# Editing a nanobody against a DUF6968 domain-containing protein

A tyrosine sits partway along a strand of this DUF6968 domain-containing protein, with two arginines just before it and a glutamate in the loop beyond. That stretch was the site addressed by a 126-residue nanobody. Every structure and binding outcome below was computed, and none was measured.

Target sequence: MIETPFVDRRFELDGGELIVRFFAPSKAPGGEFQCPYVIGWPEREVRRYACGEDGLQALMLAMRTVHSDLVESDAYKAGRLTWCDQADLDLPPTWGVGPLYDRPPQP

Starting nanobody: QVQLQESGGGLVQAGGSLRLSCAASGNTSIIFRYGWYRQAPGKERELVASITSGRRTNYADSVKGRFTISRDNAKNTVYLQMNSLKPEDTAVYYCAARDRVGDLSRGPGDDNYDYWGQGTQVTVSS

Folding the sequences together gives this model.
Amino acid sequence: MIETPFVDRRFELDGGELIVRFFAPSKAPGGEFQCPYVIGWPEREVRRYACGEDGLQALMLAMRTVHSDLVESDAYKAGRLTWCDQADLDLPPTWGVGPLYDRPPQP
Amino acid sequence: QVQLQESGGGLVQAGGSLRLSCAASGNTSIIFRYGWYRQAPGKERELVASITSGRRTNYADSVKGRFTISRDNAKNTVYLQMNSLKPEDTAVYYCAARDRVGDLSRGPGDDNYDYWGQGTQVTVSS
Repeated sequence: MIETPFVDRRFELDGGELIVRFFAPSKAPGGEFQCPYVIGWPEREVRRYACGEDGLQALMLAMRTVHSDLVESDAYKAGRLTWCDQADLDLPPTWGVGPLYDRPPQP
Repeated sequence: QVQLQESGGGLVQAGGSLRLSCAASGNTSIIFRYGWYRQAPGKERELVASITSGRRTNYADSVKGRFTISRDNAKNTVYLQMNSLKPEDTAVYYCAARDRVGDLSRGPGDDNYDYWGQGTQVTVSS
């Protein structure tokens, strides 16, 4: 039934967790790549996939779509949804920057 | 919501050319792939050509080398240039479009196009 997720992220939500799972992109019979993902809201799971020209684009679109869905949620707008105790969820397109990624100067 | 409208069909002599257009309106930014399908009387609908947002194209073997699919993003329009037409190309041609995000329960089948036009008739006389 359930594939092992390729990667996941655990967000802080109302003293518990919101778990988002991404599954390995694969080529569909129609020739596009699809990246399945699941957003584990406590009240309901959202189970979708994103299409891409290759697996990387499908994964990036899946992450970007998750980012958009999360920041539009009531929980996020109310400040109840964070990652590493910050409102910056570190998902595309504004990911991989800021204090968690800042590199100290090399000696 | 996306709406698709085909145009450019008609009657043409064998060996001639036609260019079909598919104008897309509404929330077109969600579309990953456009396709042209055709259906002749008494036959099953078949894929003719498709083009992705990244301009990757596919063609049915029966039209390869004769038909060209293209898109104009500024006009939200997809074209099918049909050259060297044959009587067996006679059919109603449909434009279809697929959303780039889908419900995981549906799967990736060939009939997973979300939006369809009403069709335009192409008739090739011998």

Residues are numbered sequentially along each chain, without an antibody numbering scheme. At the start, the binder's CDR3 formed backbone hydrogen bonds with target Arg47, Tyr49 and Cys51. Binder Arg33 and Arg98 made salt bridges with target Glu32, binder Phe32 lay beside them, and CDR2 gathered around target Glu53. Each mutant was built on the running best, initially this design, and compared with it.

1. The predicted affinity conferred by G54A/G102F trailed far behind that of the running best. Both binder glycines had made backbone hydrogen bonds, Gly54 in CDR2 to target Glu53 and Gly102 in CDR3 to target Tyr49. The mutant could not be placed reliably on the target, so contacts could not show which edit was responsible. The pair was discarded.

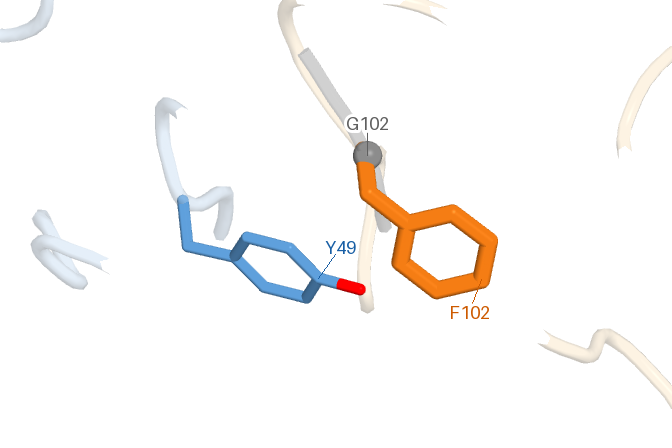
The G102F edit beside target Tyr49, with the old side chain gray, the new one orange and target residues blue. Dashes in these pictures mark polar contacts in a single prediction; some don't hold up in repeat predictions, and the text doesn't count them.

2. As a variant of the running best, R100K/P108R was predicted to be a stronger binder. In CDR3, Lys100 kept the backbone bond to target Cys51 and added contact with target Leu61. Pro108 had made no lasting contact, whereas Arg108 hydrogen-bonded to target Ser26 and Gln34 and lay against target Tyr49. Arginine's reach and hydrogen-bond donors suit such a polar patch, though this mutant alone could not apportion the credit. Both edits were carried forward.

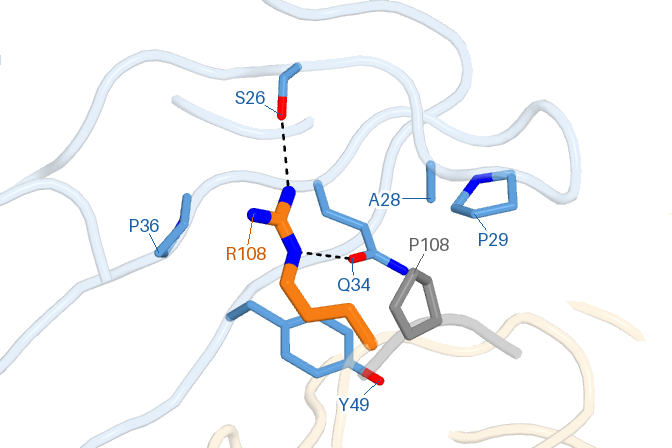
The P108R edit with target Ser26, Gln34, Pro36 and Tyr49.

3. Once T52V was made, the modelled interaction with the target was undermined. Valine resembles threonine in shape but lacks its hydroxyl, so this CDR2 position lost its hydrogen bond to target Glu53. Binder Phe32 and Arg56 also lost contacts with that residue, suggesting that the hydroxyl helped hold it in place. A new bond from binder Asp110 to target Gly30 did not compensate, and Thr52 stayed.

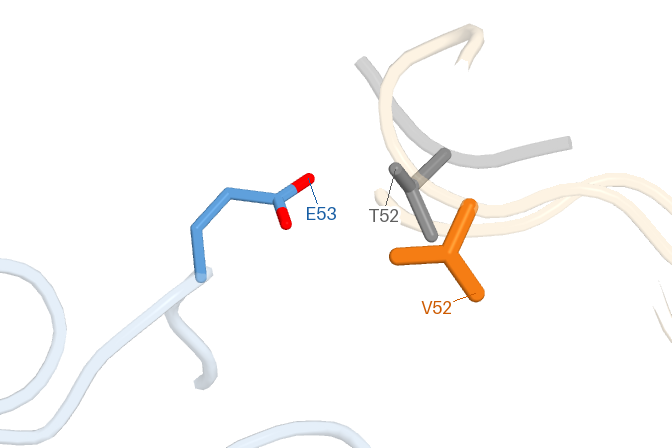
The T52V edit beside target Glu53.

4. The model suggested that D110L left affinity about where it was. Aspartate and leucine at this CDR3 position both rested against Gly30 in a target loop, a contact that apparently did not require a charge. The edit was not kept.

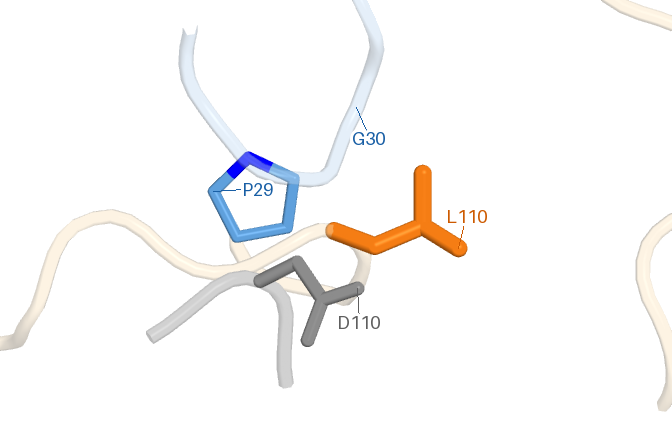
The D110L edit with target Pro29 and Gly30.

5. The F32M substitution reduced predicted affinity. In CDR1, methionine touched the same target residues as phenylalanine: Glu32, Cys51, Gly52 and Glu53. Nearby contacts shifted, however, with binder Arg98 no longer lying against target Tyr49 and binder Val101 leaving target Thr65, despite gains elsewhere. A flat, rigid ring may support this surface better than a flexible chain. Phe32 was retained.

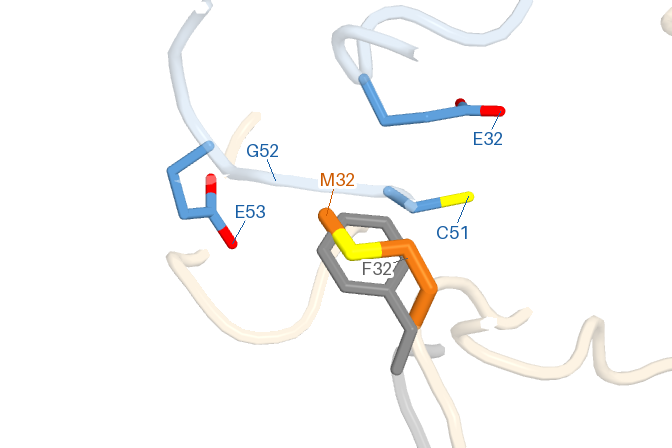
The F32M edit with target Glu32, Cys51, Gly52 and Glu53.

6. G54V likely made the binder neither appreciably tighter nor looser than the running best. Valine exchanged the glycine's backbone hydrogen bond to target Glu53 for nonpolar contact with the same residue. There was evidently room for a small side chain here, which made alanine a less likely sole cause of the first mutant's result. Gly54 stayed.

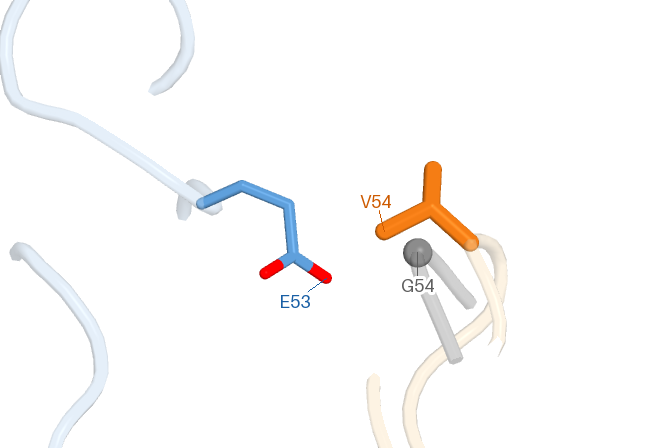
The G54V edit beside target Glu53.

7. The computed affinity conferred by F32L/R55K fell far below that of the running best. Binder Leu32 reached target Glu32 and Cys51 but no longer Gly52 or Glu53. Binder Thr52 lost its hydrogen bond to target Glu53, and binder Arg98 its salt bridge to target Glu32. Since Arg55 in CDR2 had only grazed the target and Lys55 made no lasting contact, the missing ring was the likelier cause, although it was not isolated. Neither edit was kept.

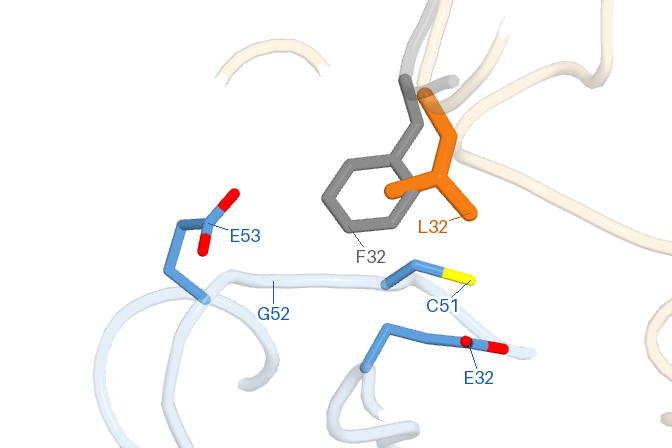
The F32L edit with target Glu32, Cys51, Gly52 and Glu53.

8. As a variant of the running best, T52I was predicted to be a weaker binder. Like valine, isoleucine could not hydrogen-bond to target Glu53, and binder Phe32 and Arg56 again lost contacts there. Binder Ser53 picked up a bond to the glutamate, but that was apparently no substitute. The edit was dropped.

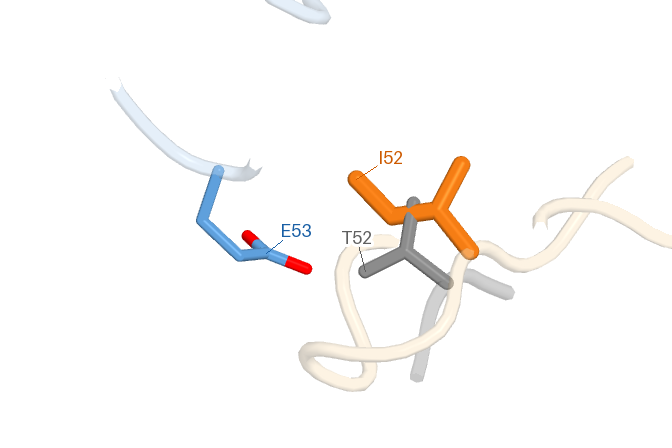
The T52I edit beside target Glu53.

9. Once F32L/G109L was made, the predicted interaction was severely undermined. No dependable binding arrangement emerged, leaving no new contacts to interpret. Binder Gly109 in CDR3 had made no lasting contact, while Phe32 had touched both the Glu32 and Glu53 regions of the target. Losing the ring was a plausible cause, but leucine at 109 might also have disturbed the loop. The pair was discarded.

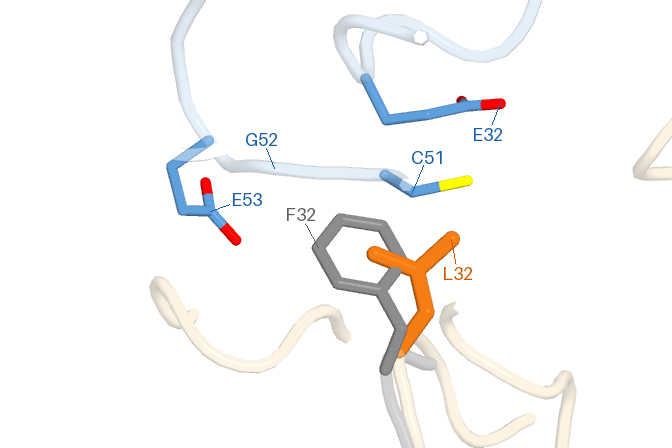
The F32L edit with target Glu32, Cys51, Gly52 and Glu53.

10. The model suggested that K100T left affinity essentially unchanged. Threonine kept both the backbone bond to target Cys51 and the contact with Leu61 on a target helix. Neither seemed to need lysine's length or charge. Lys100 remained.

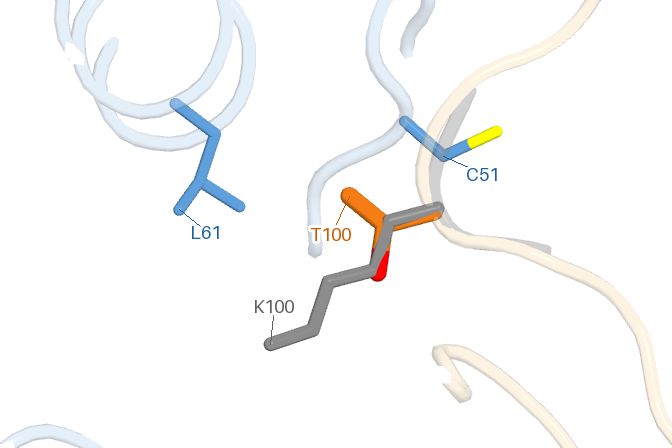
The K100T edit with target Cys51 and Leu61, the old binder laid onto the new pose.

11. The R56H substitution was roughly neutral with respect to predicted affinity. Binder Arg56 in CDR2 had formed a salt bridge with target Glu53 and bonded to its backbone, whereas histidine only brushed it. The contacts did not explain why this cost so little, although exposed salt bridges often contribute modestly because water competes for both partners. Arg56 stayed.

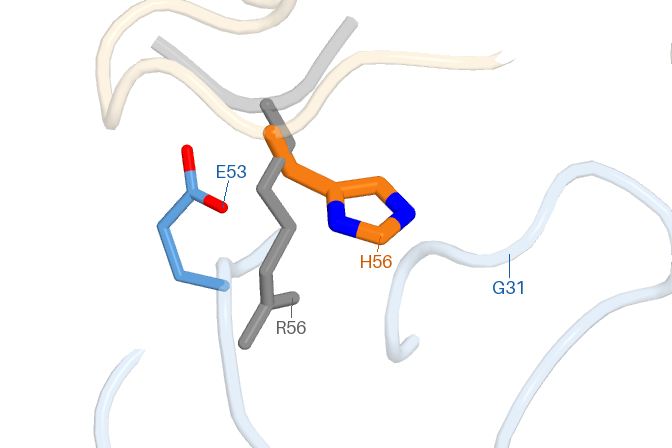
The R56H edit with target Gly31 and Glu53.

12. G109R likely left the binder about as tight as the running best. Like the glycine before it, the arginine found no lasting partner, and neighboring Arg108 lost a hydrogen bond to target Gln34. An extra positive charge here seemed to offer nothing, and the edit was not adopted.

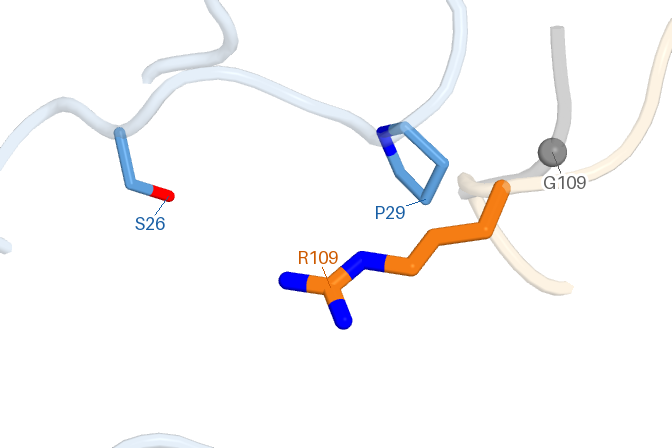
The G109R edit with target Ser26 and Pro29.

13. The predicted affinity conferred by N112L exceeded that of the running best. Binder Asn112 in CDR3 had scarcely met target Tyr49, and leucine made no lasting contact at all. The gains appeared at binder Asp110, which now touched target Ala28 and Glu32 and hydrogen-bonded to the backbone of target Gly30, while binder Arg108 lost some packing with target Gln34. Leucine may therefore have acted indirectly, by reshaping CDR3. It was carried forward.

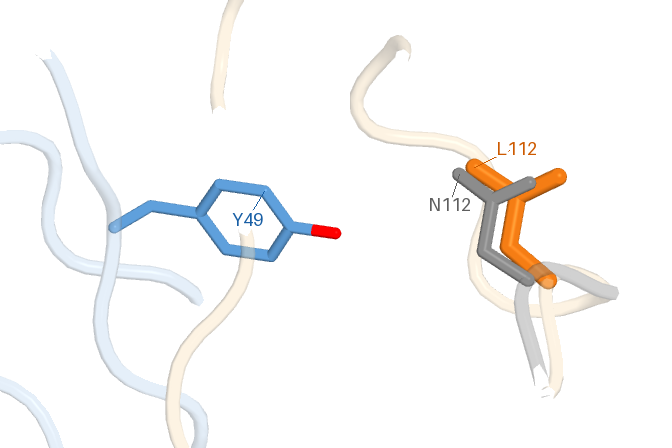
The N112L edit near target Tyr49.

14. As a variant of the running best, F32Y/G107E was predicted to be a much weaker binder. Binder Tyr32 kept the ring's contacts and added a hydrogen bond to the backbone of target Gly52. In CDR3, however, Glu107 lost the glycine's backbone bond to target Tyr49, and binder Arg108 lost bonds to target Ser26 and Gln34. This pointed toward position 107, without clearing the tyrosine. Both edits were dropped.

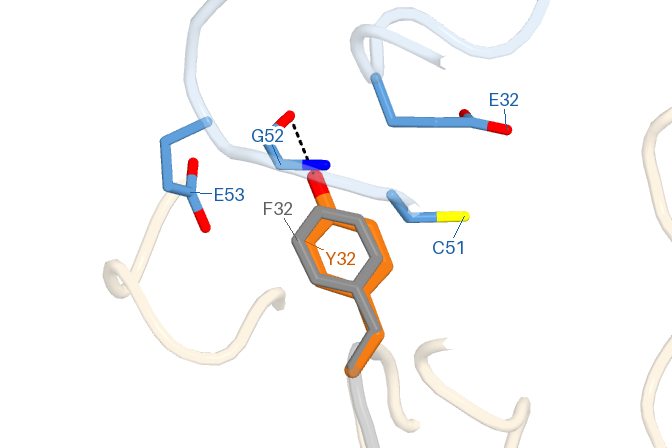
The F32Y edit with target Glu32, Cys51, Gly52 and Glu53.

15. Once T52I was made again, now alongside Leu112, the modelled interaction was greatly undermined. The hydrogen bond to target Glu53 disappeared as before, binder Phe32 drew away from that glutamate, and binder Asp110 lost contact with target Ala28. The apparent need for a hydroxyl thus persisted in the new background, and Thr52 stayed.

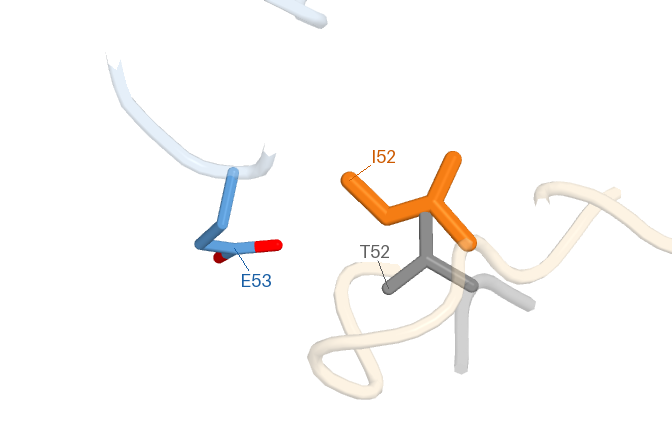
The T52I edit beside target Glu53.

16. The model suggested that G102N/G107R left affinity lower than before. Binder Asn102 kept the backbone bond to target Tyr49 and added side-chain contact. Binder Arg107 reached target Gln34 and Tyr49 but gave up the glycine's backbone bond, and Arg108 again lost bonds to target Ser26 and Gln34. A side chain at 107 may have displaced its neighbor, though the two edits were not separated. Neither was kept.

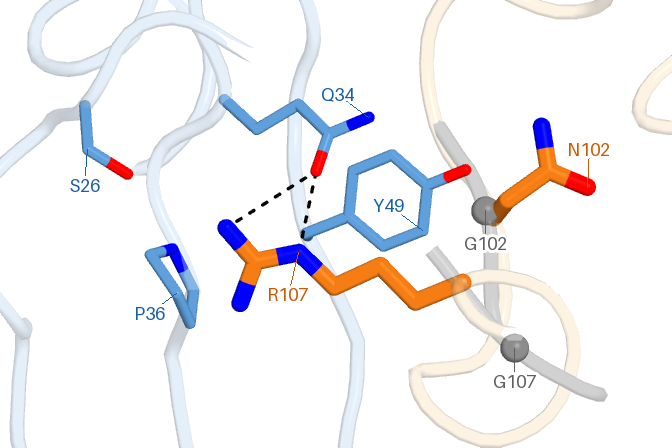
The G102N/G107R edits with target Ser26, Gln34, Pro36 and Tyr49.

17. The G102R substitution enhanced predicted affinity. Binder Arg102 preserved the backbone pairing with target Tyr49, lay against that residue and made a further hydrogen bond to it. Binder Val101 gained contacts with target Tyr37, Ala50 and Leu61, while binder Arg98 gave up its packing against Tyr49. A long side chain with a polar tip seemed well suited to both the tyrosine's ring and its hydroxyl. The edit was carried forward.

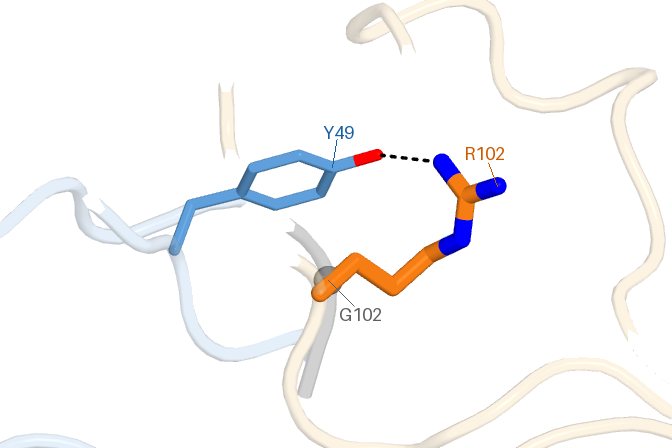
The G102R edit beside target Tyr49.

18. R108P likely made the binder far looser than the running best. Restoring the original proline kept a backbone bond to target Gln34 but removed the side-chain bonds to target Ser26 and Gln34 and the contact with target Tyr49. This reversion isolated the arginine's contribution and suggested that it had driven much of the second mutant's gain. Arg108 was retained.

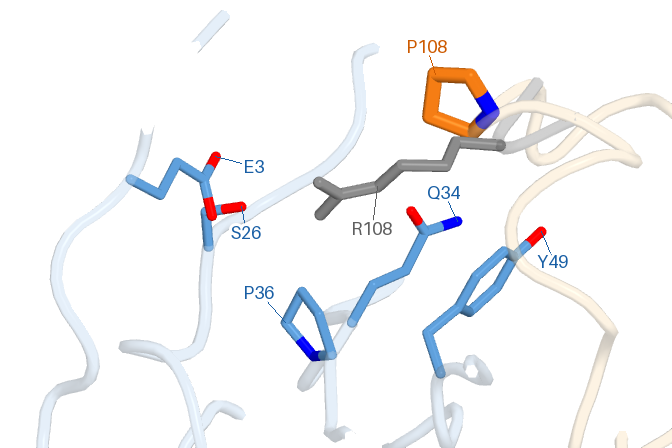
The R108P edit with target Ser26, Gln34, Pro36 and Tyr49.

19. The computed affinity conferred by K100P trailed that of the running best. Proline retained the backbone bond to target Cys51 and the contact with target Leu61, so its own contacts did not explain the decline. Binder Arg98 lost packing with target Glu32, perhaps because proline constrained the loop in a way that lysine and threonine did not. Lys100 stayed.

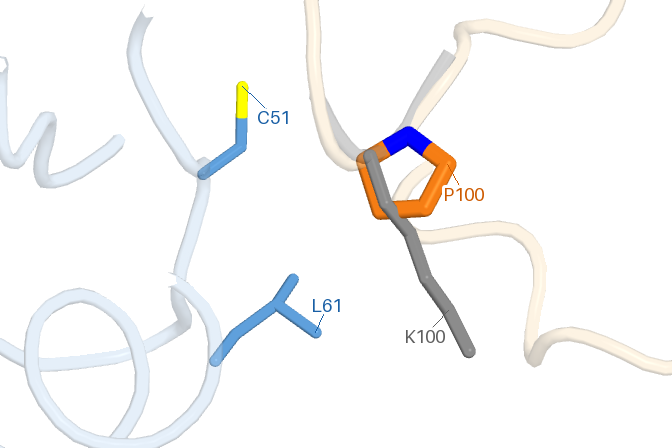
The K100P edit with target Cys51 and Leu61.

The best design overall carried R100K/G102R/P108R/N112L, all in CDR3. It was predicted to bind far better than the starting nanobody, with a confidently modelled interface.

Final nanobody: QVQLQESGGGLVQAGGSLRLSCAASGNTSIIFRYGWYRQAPGKERELVASITSGRRTNYADSVKGRFTISRDNAKNTVYLQMNSLKPEDTAVYYCAARDKVRDLSRGRGDDLYDYWGQGTQVTVSS

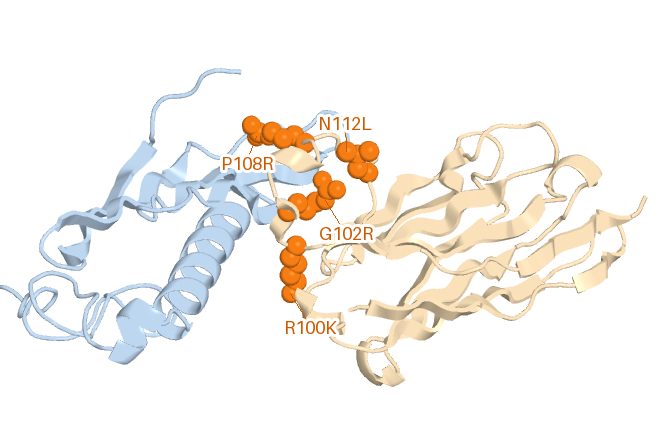
The final complex, with the target pale blue, the binder pale orange and side chains that differ from the start shown as orange spheres.

For this target, the predictions favored a CDR3 that paired its backbone at 100, 102 and 104 with target Cys51, Tyr49 and Arg47, with nonpolar Val101 reaching toward the target helix. They favored arginine at binder 102, against target Tyr49, and at binder 108, reaching target Ser26 and Gln34. Leucine at binder 112 appeared to help indirectly. Around target Glu32 and Glu53, the preferred binder residues were phenylalanine at 32 and the hydroxyl-bearing threonine at 52, while Arg33 and Arg98 supplied salt bridges but were never varied.

Binder positions 54, 56, 109 and 110 each tolerated a substitution without predicted gain, and position 100 accepted threonine as readily as lysine. The predictions argued against nonpolar replacements at 52, methionine at 32, and proline at 100 or 108. Leucine at 32 and replacements for Gly107 also looked best avoided, although they were seen only alongside other edits.